Tuning a minibinder against a DUF507 domain-containing protein

The binder covers a broad surface of this DUF507 domain-containing protein: helices lined with valine, leucine and isoleucine, bordered by charged residues and the exposed edge of a short strand. The 64-residue minibinder meets it with two helices and a strand of its own.

The target sequence: MRVSRDKVNKVAHVVTDALAEMSEVEFLEDRNTLRLEVRKILEDLLNQEEKIDQAARHKIDNQKRTILEGSQEWDILYRKYYNEEVKKLGV

The starting binder: DDDDDDDDEEERRRRRRIRRRVRRFLRRILEAFAVLFGGDFFRRRIDVIVDKIFDRLGIRIRPQ

Here is the predicted structure of the unmutated complex.
Amino acid sequence: MRVSRDKVNKVAHVVTDALAEMSEVEFLEDRNTLRLEVRKILEDLLNQEEKIDQAARHKIDNQKRTILEGSQEWDILYRKYYNEEVKKLGV
Amino acid sequence: DDDDDDDDEEERRRRRRIRRRVRRFLRRILEAFAVLFGGDFFRRRIDVIVDKIFDRLGIRIRPQ
């Protein structure tokens, strides 16, 4: 479920390299600066998802009884709370 | 005169066309990685990411 930071780094490299190969595209900043800004955009998204995951898990943990991770009930509640947290972001 | 305005409009149409093509290409790259990154959260935000790359980063379409 979580996106690894190594994959985020690779995506930033691929995006920047692809743009650099387009003759129609001009970089107004150096390439490494642009790569790090792409990485920042992706990292912010990753951090948002981690907060959503943690908020959903927190709501399950606040139930009056223990609900085991991996159970069918846990999966149902996790999906419900996860989607509710996503909607709060206004995307 | 008026002919100069037509050339400017033609160049603006060219840049919009190229910008749209580059955005579509970026979207395809990000969609391929969304499969690896576990689903709908990332995929639903791909257009926002593309917008940020174009609007906030130092890239532009090279003039003719």

All the structures and binding changes here come from computation, and none has been measured at the bench. Each candidate adds mutations to the working design, the best binder so far, and is compared with it. Mutations are always in the binder.

1. What does L26E + R62H do? The binder's Leu26 rests on the target's Leu19, while Arg62 hydrogen-bonds to the target backbone from Ser23 to Val25. The pair is predicted to be harmful and is dropped. The new glutamate finds no steady partner, and the histidine bonds to the target's Glu24 and Glu26 but lets go of Ser23 and Val25. Either the charge near a nonpolar patch or the shorter reach could be responsible.

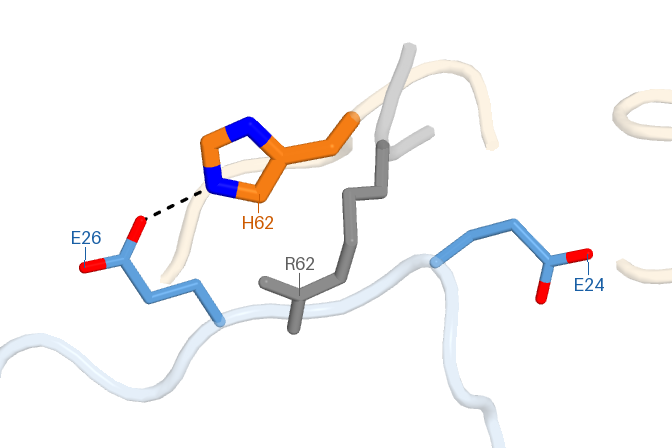
R62H beside the target's Glu24 and Glu26, with the old binder overlaid on the new pose, the old side chain gray, the new one orange and target residues blue. Only one of the repeated predictions is pictured each time, with dashes for its possible hydrogen bonds; the discussion ignores those that don't recur across predictions.

2. How does V22S + L30A + L57Q + R62W fare? Val22 touches the target's Met22 and Val25, Leu30 grazes Val11 and Val15, Leu57 meets Leu34 and Glu37, and Arg62 holds the strand edge. This candidate is predicted to be very harmful. It has no reliable bound structure, so there are no new contacts to read. Shrinking nonpolar side chains or making them polar at scattered sites may remove too much support.

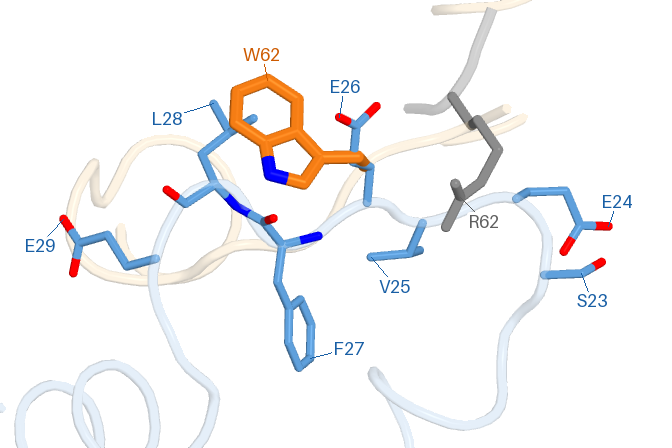
R62W overlaid on the earlier pose, near target residues Ser23 to Glu29.

3. What comes of F42N + R45K + I53M + I61K? Phe42 lies against the target's Leu42 and Leu45, and Arg45 also reaches Leu45. Ile53 skims nonpolar residues including the target's Leu19, and Ile61 brushes Glu24. The set is predicted to be severely harmful, and its placement on the target is too uncertain to interpret. A polar asparagine facing leucines is a plausible culprit, though it is not tested alone.

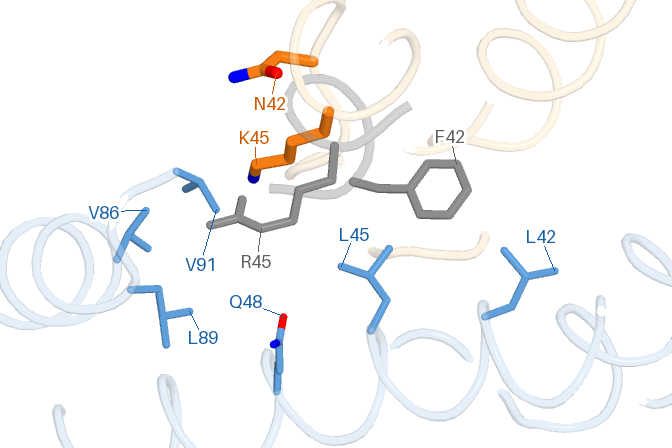
R45K and F42N overlaid on the earlier pose, near the target's Leu42, Leu45 and Val86.

4. Does R21Y + R45L + K52V + G58W change anything? Arg21 forms a salt bridge with the target's Glu24, Arg45 touches Leu45, Lys52 touches Ile41, and Gly58 makes a backbone hydrogen bond to Leu28. The mutations are predicted to be harmless but bring no gain, so the working design stays. The tryptophan keeps that bond and spreads over the target's Glu29, Thr33 and Leu34, while the new leucine reaches Val86. The Glu24 salt bridge disappears, so gains and losses may cancel.

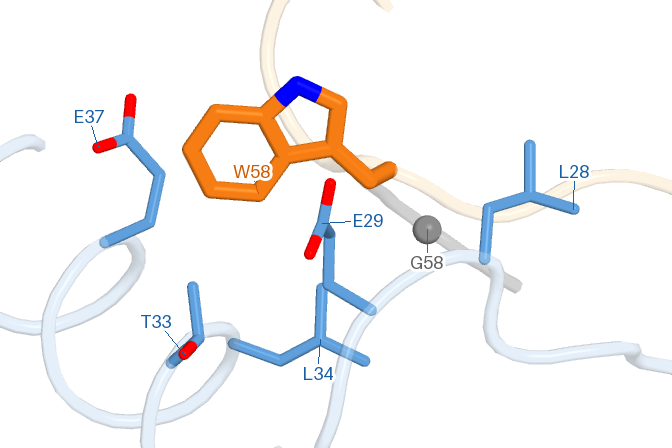
G58W with the target's Leu28, Glu29, Thr33, Leu34 and Glu37.

5. What about L36S on its own? Leu36, in the loop between the binder's helices, makes only glancing contact with the target's Lys7. The mutation is predicted to be helpful and enters the working design. Serine sits more closely against Lys7. A small polar residue may suit a loop beside a lysine better than leucine does, although so modest a contact change explains little.

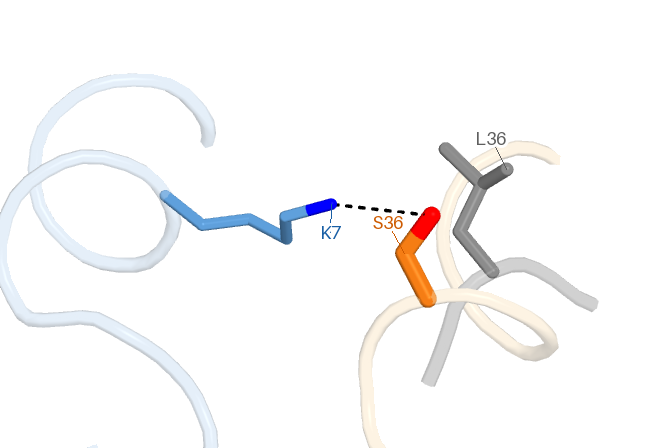
L36S next to the target's Lys7.

6. How does the binder respond to F37L + I53V? Phe37 now touches a wide target patch that includes Val3, Val11, Leu42 and Leu46, while Ile53 only skims the surface. The pair is predicted to be harmless, without an advantage, and is not kept. The leucine retains only the target's Val11, and the valine remains a light contact. Phe37's broad reach apparently matters less than it looks.

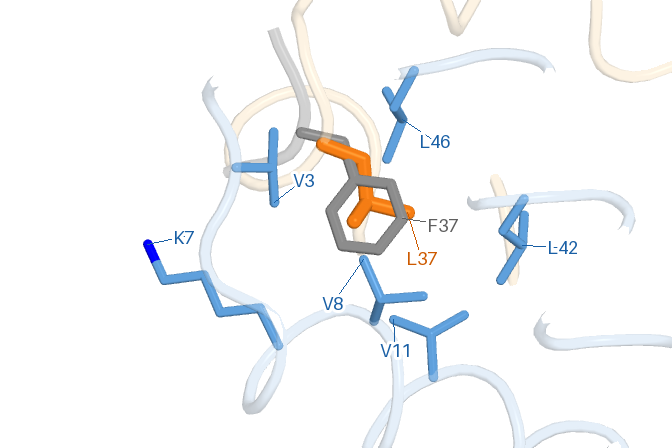
F37L among the target's Val3, Lys7, Val8, Val11, Leu42 and Leu46.

7. What happens with I29T + F33I + K52E + I61W? Ile29 lightly meets the target's Val14, Val15 and Ala18, and Phe33 covers Val11 and Val14. Lys52 lies on the target's Ile41, and Ile61 grazes Glu24. Together the mutations are predicted to be very harmful. The isoleucine at 33 loses Val14 and the threonine scarcely reaches it, while the glutamate keeps Ile41 and the tryptophan finds Val25. Thinner cover of the target's valines may contribute, as may the charge reversal.

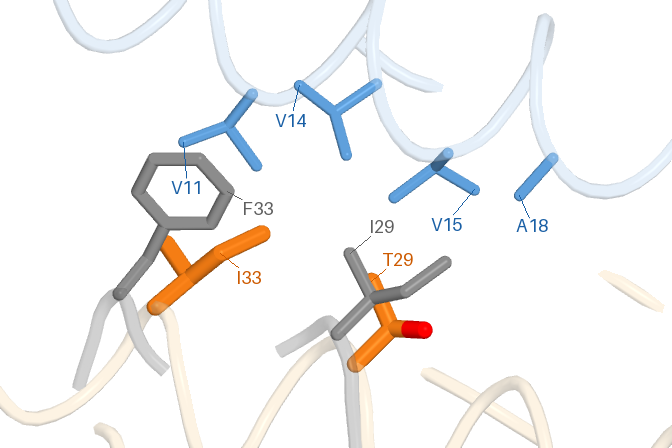
F33I and I29T facing the target's Val11, Val14, Val15 and Ala18.

8. Where does I18L + F33M + I59D + R62M lead? Ile18 touches the target's Glu24, Phe33 covers Val11 and Val14, Ile59 nestles against Leu19, Phe27 and Leu34, and Arg62 bonds to the strand edge. The result is predicted to be strongly harmful. The aspartate loses that nonpolar cluster, and the strand pairing slips: the backbone at binder position 62 now bonds to the target's Glu26 instead of Glu24. Putting a charge into a greasy site is a likely contributor.

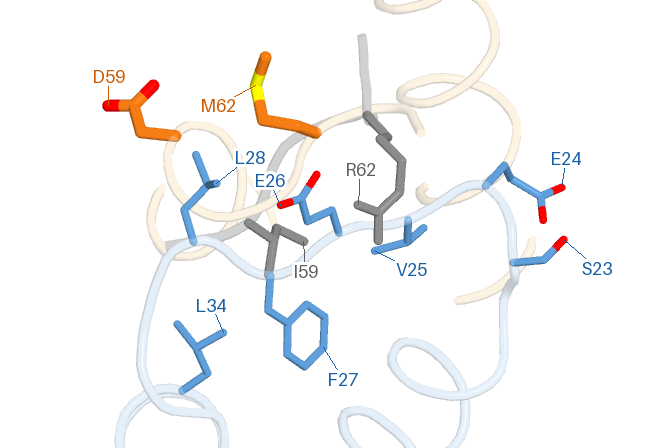
R62M and I59D along target residues Ser23 to Leu28, with Leu34 nearby.

9. What is the effect of L26Y + F41M + R56Y + L57I? Leu26 meets the target's Leu19, and Phe41 spans Leu45, Glu49, Ile52 and their neighbors. Arg56 has no steady partner, and Leu57 touches the target's Leu34, Glu37 and Ile41. This combination is predicted to be very harmful. Tyr26 adds a hydrogen bond to the target's Leu19 backbone, but the methionine touches only Tyr82, and the binder's Phe42, Arg45 and Ile49 also lose contacts. A loosened second helix may outweigh the gain.

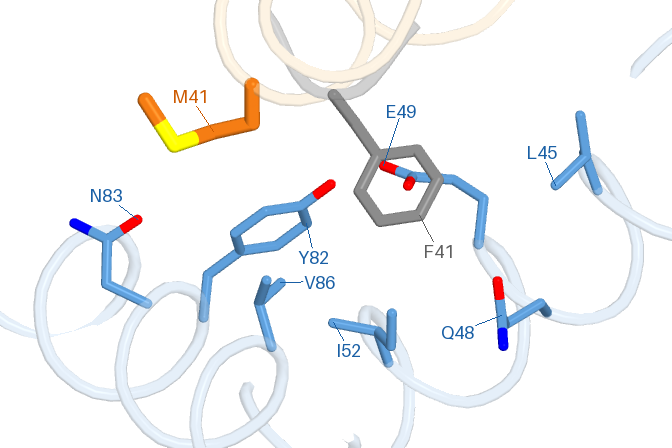
F41M with the target's Leu45, Glu49, Ile52, Tyr82 and Val86.

10. How does F33M + I61L compare? Phe33 lies across the target's Val11 and Val14, and Ile61 just reaches Glu24. The pair is predicted to be harmful. Methionine holds only Val11, the leucine stays peripheral, and the binder's Ile59 loses the target's Leu19 and Leu34. A flat ring may bridge the valines better than an aliphatic chain, but the mutation at 61 could also be disturbing the strand.

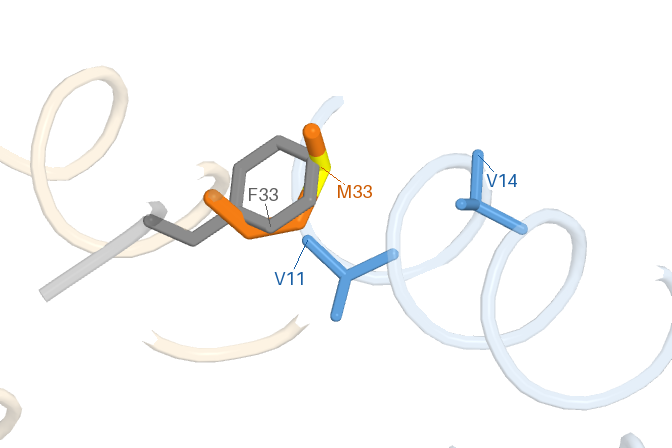
F33M beside the target's Val11 and Val14.

11. Does D47P matter? Asp47 sits in the binder's second helix with no lasting target contact. The mutation is predicted to be harmless, though no better, and is left out. Proline makes no steady contact either. It often disrupts helices, so the lack of a predicted effect says little about how well this binder would fold.

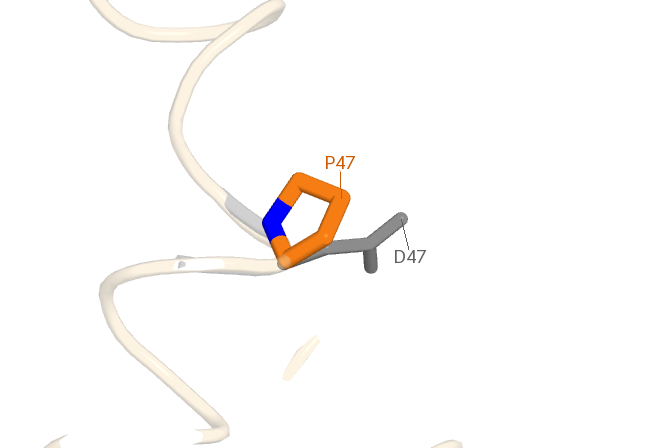
D47P, with no target residue close enough to be drawn.

12. What follows from F25V + L30F + G38A + G58P? Phe25 touches the target's Ala18 and Met22, Leu30 grazes Val11 and Val15, Gly38 has no steady contact, and Gly58 bonds to the Leu28 backbone. The set is predicted to be helpful, and all four mutations join the working design. Phe30 settles onto the target's Val11 and Val15, Ala38 reaches Val3, and Pro58 keeps the bond while adding Glu29 and Leu34. The valine at 25 loosens its hold. Better filling and stiffer loops may both help, but the credit cannot be divided.

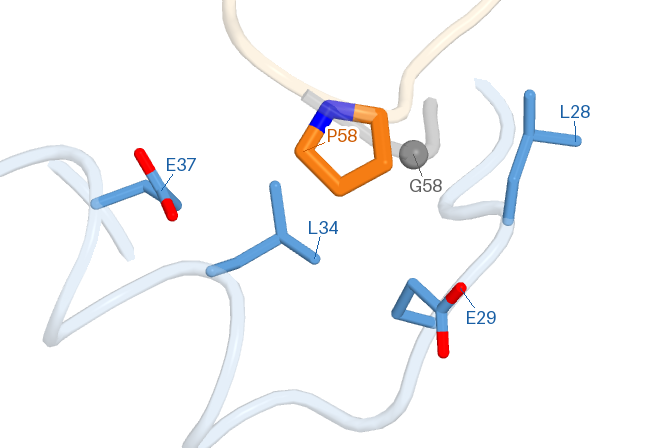
G58P with the target's Leu28, Glu29, Leu34 and Glu37.

13. What does the single mutation V22L do? The binder's Val22 now fits against the target's Leu19 and Met22. The change is predicted to be harmful. Leucine keeps those partners, yet farther along the binder, Phe30 loses the target's Val15, Phe33 loses Val14 and Ser36 loses Lys7. The larger side chain probably nudges the first helix out of position.

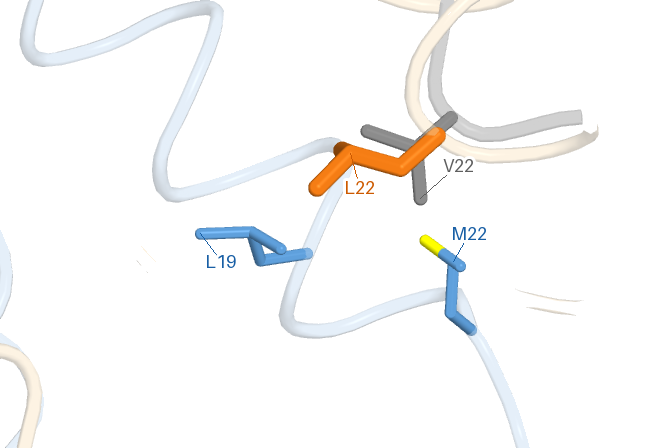
V22L against the target's Leu19 and Met22.

14. How does F41A + R60M turn out? Phe41 contacts the target's Leu45, Leu46 and Glu49, while Arg60 makes a backbone hydrogen bond and a salt bridge to Glu26. These mutations are predicted to be harmful. Alanine reaches only Glu49, and methionine preserves the backbone bond but cannot form the salt bridge. Lost nonpolar burial, lost charge pairing or both could account for it.

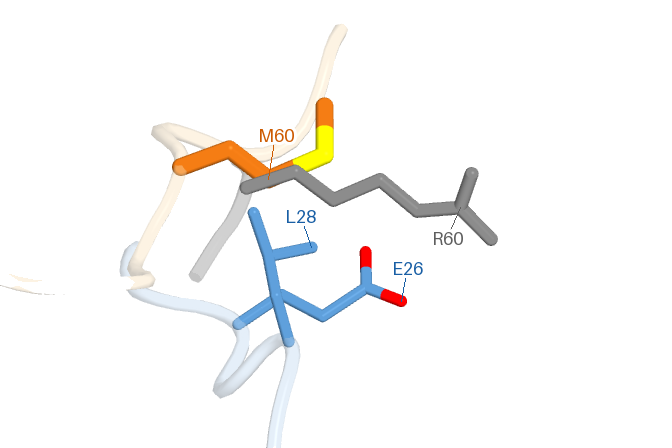
R60M beside the target's Glu26 and Leu28.

15. And I49E? The binder's Ile49 rests on the target's Leu42 and Leu45. The swap is predicted to be harmful. Glutamate keeps Leu45 but loses Leu42, and contacts along the binder's first helix fall away too. Leucines offer a carboxylate nothing to make up for the water it sheds, which is the likely cost.

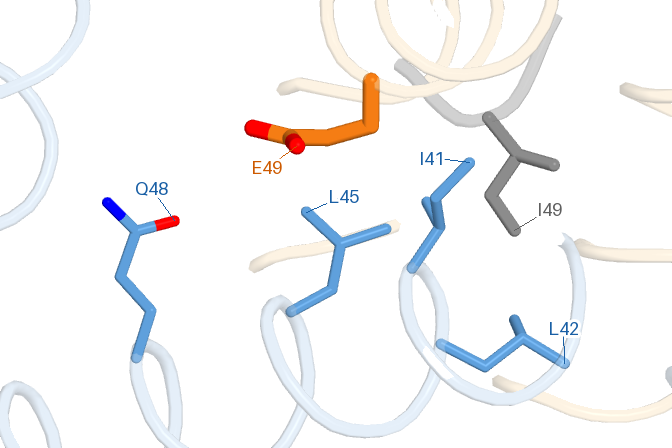
I49E near the target's Ile41, Leu42, Leu45 and Gln48.

16. What is the verdict on R21S + I29T + P58M + I61V? Arg21 touches the target's Met22 and pairs with Glu24, and Ile29 covers Val14 and Val15. Pro58 bonds to the target's Leu28, and Ile61 brushes Glu24. The candidate is predicted to be highly harmful. The threonine keeps its neighbors, but the salt bridge goes, the valine makes no steady contact, and the backbone bond at 58 moves to the target's Glu26. That shift in strand pairing may be part of the problem.

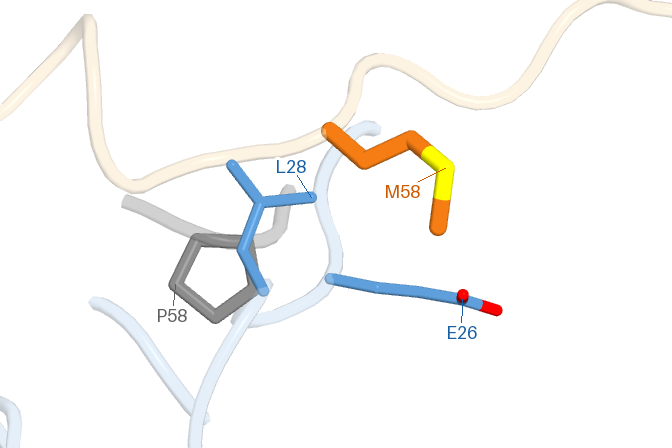
P58M near the target's Glu26 and Leu28, with the old binder overlaid on the new pose.

17. What does R45M + K52R bring? Arg45 now only skims the target's Leu45, Gln48 and Glu49, and Lys52 lies on Ile41. The pair is predicted to be helpful and is carried forward. Methionine settles against the target's Leu45, and arginine keeps Ile41. Elsewhere, the binder's Phe30 trades the target's Val15 for Leu42, and Val35 replaces Ser36 against Lys7. A flexible nonpolar chain plausibly suits position 45, though neither mutation is isolated and leucine there brought no net gain in candidate 4.

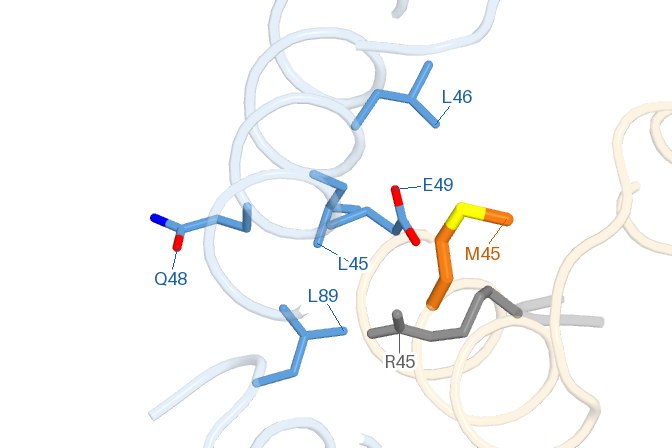
R45M among the target's Leu45, Leu46, Gln48, Glu49 and Leu89.

The best design combines F25V + L30F + L36S + G38A + R45M + K52R + G58P. It is predicted to bind far better than the starting binder, with a confidently modelled interface.

Its sequence: DDDDDDDDEEERRRRRRIRRRVRRVLRRIFEAFAVSFAGDFFRRMIDVIVDRIFDRLPIRIRPQ

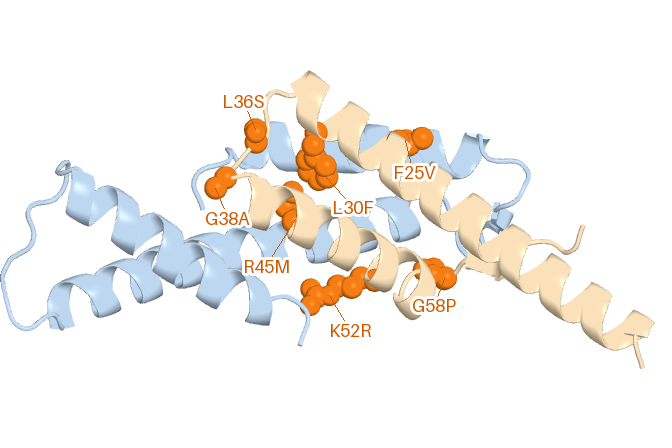
The final complex, with the target pale blue, the binder pale orange and the side chains that differ from the start as orange spheres.

On this target, the predictions favor well-fitted nonpolar side chains across the helices. On the binder's first helix, that means a compact valine at 22 against the target's Leu19 and Met22, with Ile29, Phe30 and Phe33 over the target's Val11, Val14 and Val15. On the second, it means Phe41 by the target's Ile52 and Val86, and Met45 and Ile49 against the target's Leu45. In the connecting loop, they prefer serine to leucine at binder position 36.

At the strand edge, the favored design keeps backbone hydrogen bonds from binder positions 58, 60 and 62 to the target's Leu28, Glu26 and Glu24. It has proline at 58, a nonpolar Ile59 against the target's Phe27, and arginines at 21, 60 and 62 beside the target's glutamates.

The clearest things to avoid are a negative charge at binder position 49 and extra bulk at 22, each predicted to be harmful alone. Combined mutations also argue, less directly, against replacing the rings at 33 and 41, putting a charge at 59, giving up Arg62 or shifting the strand pairing.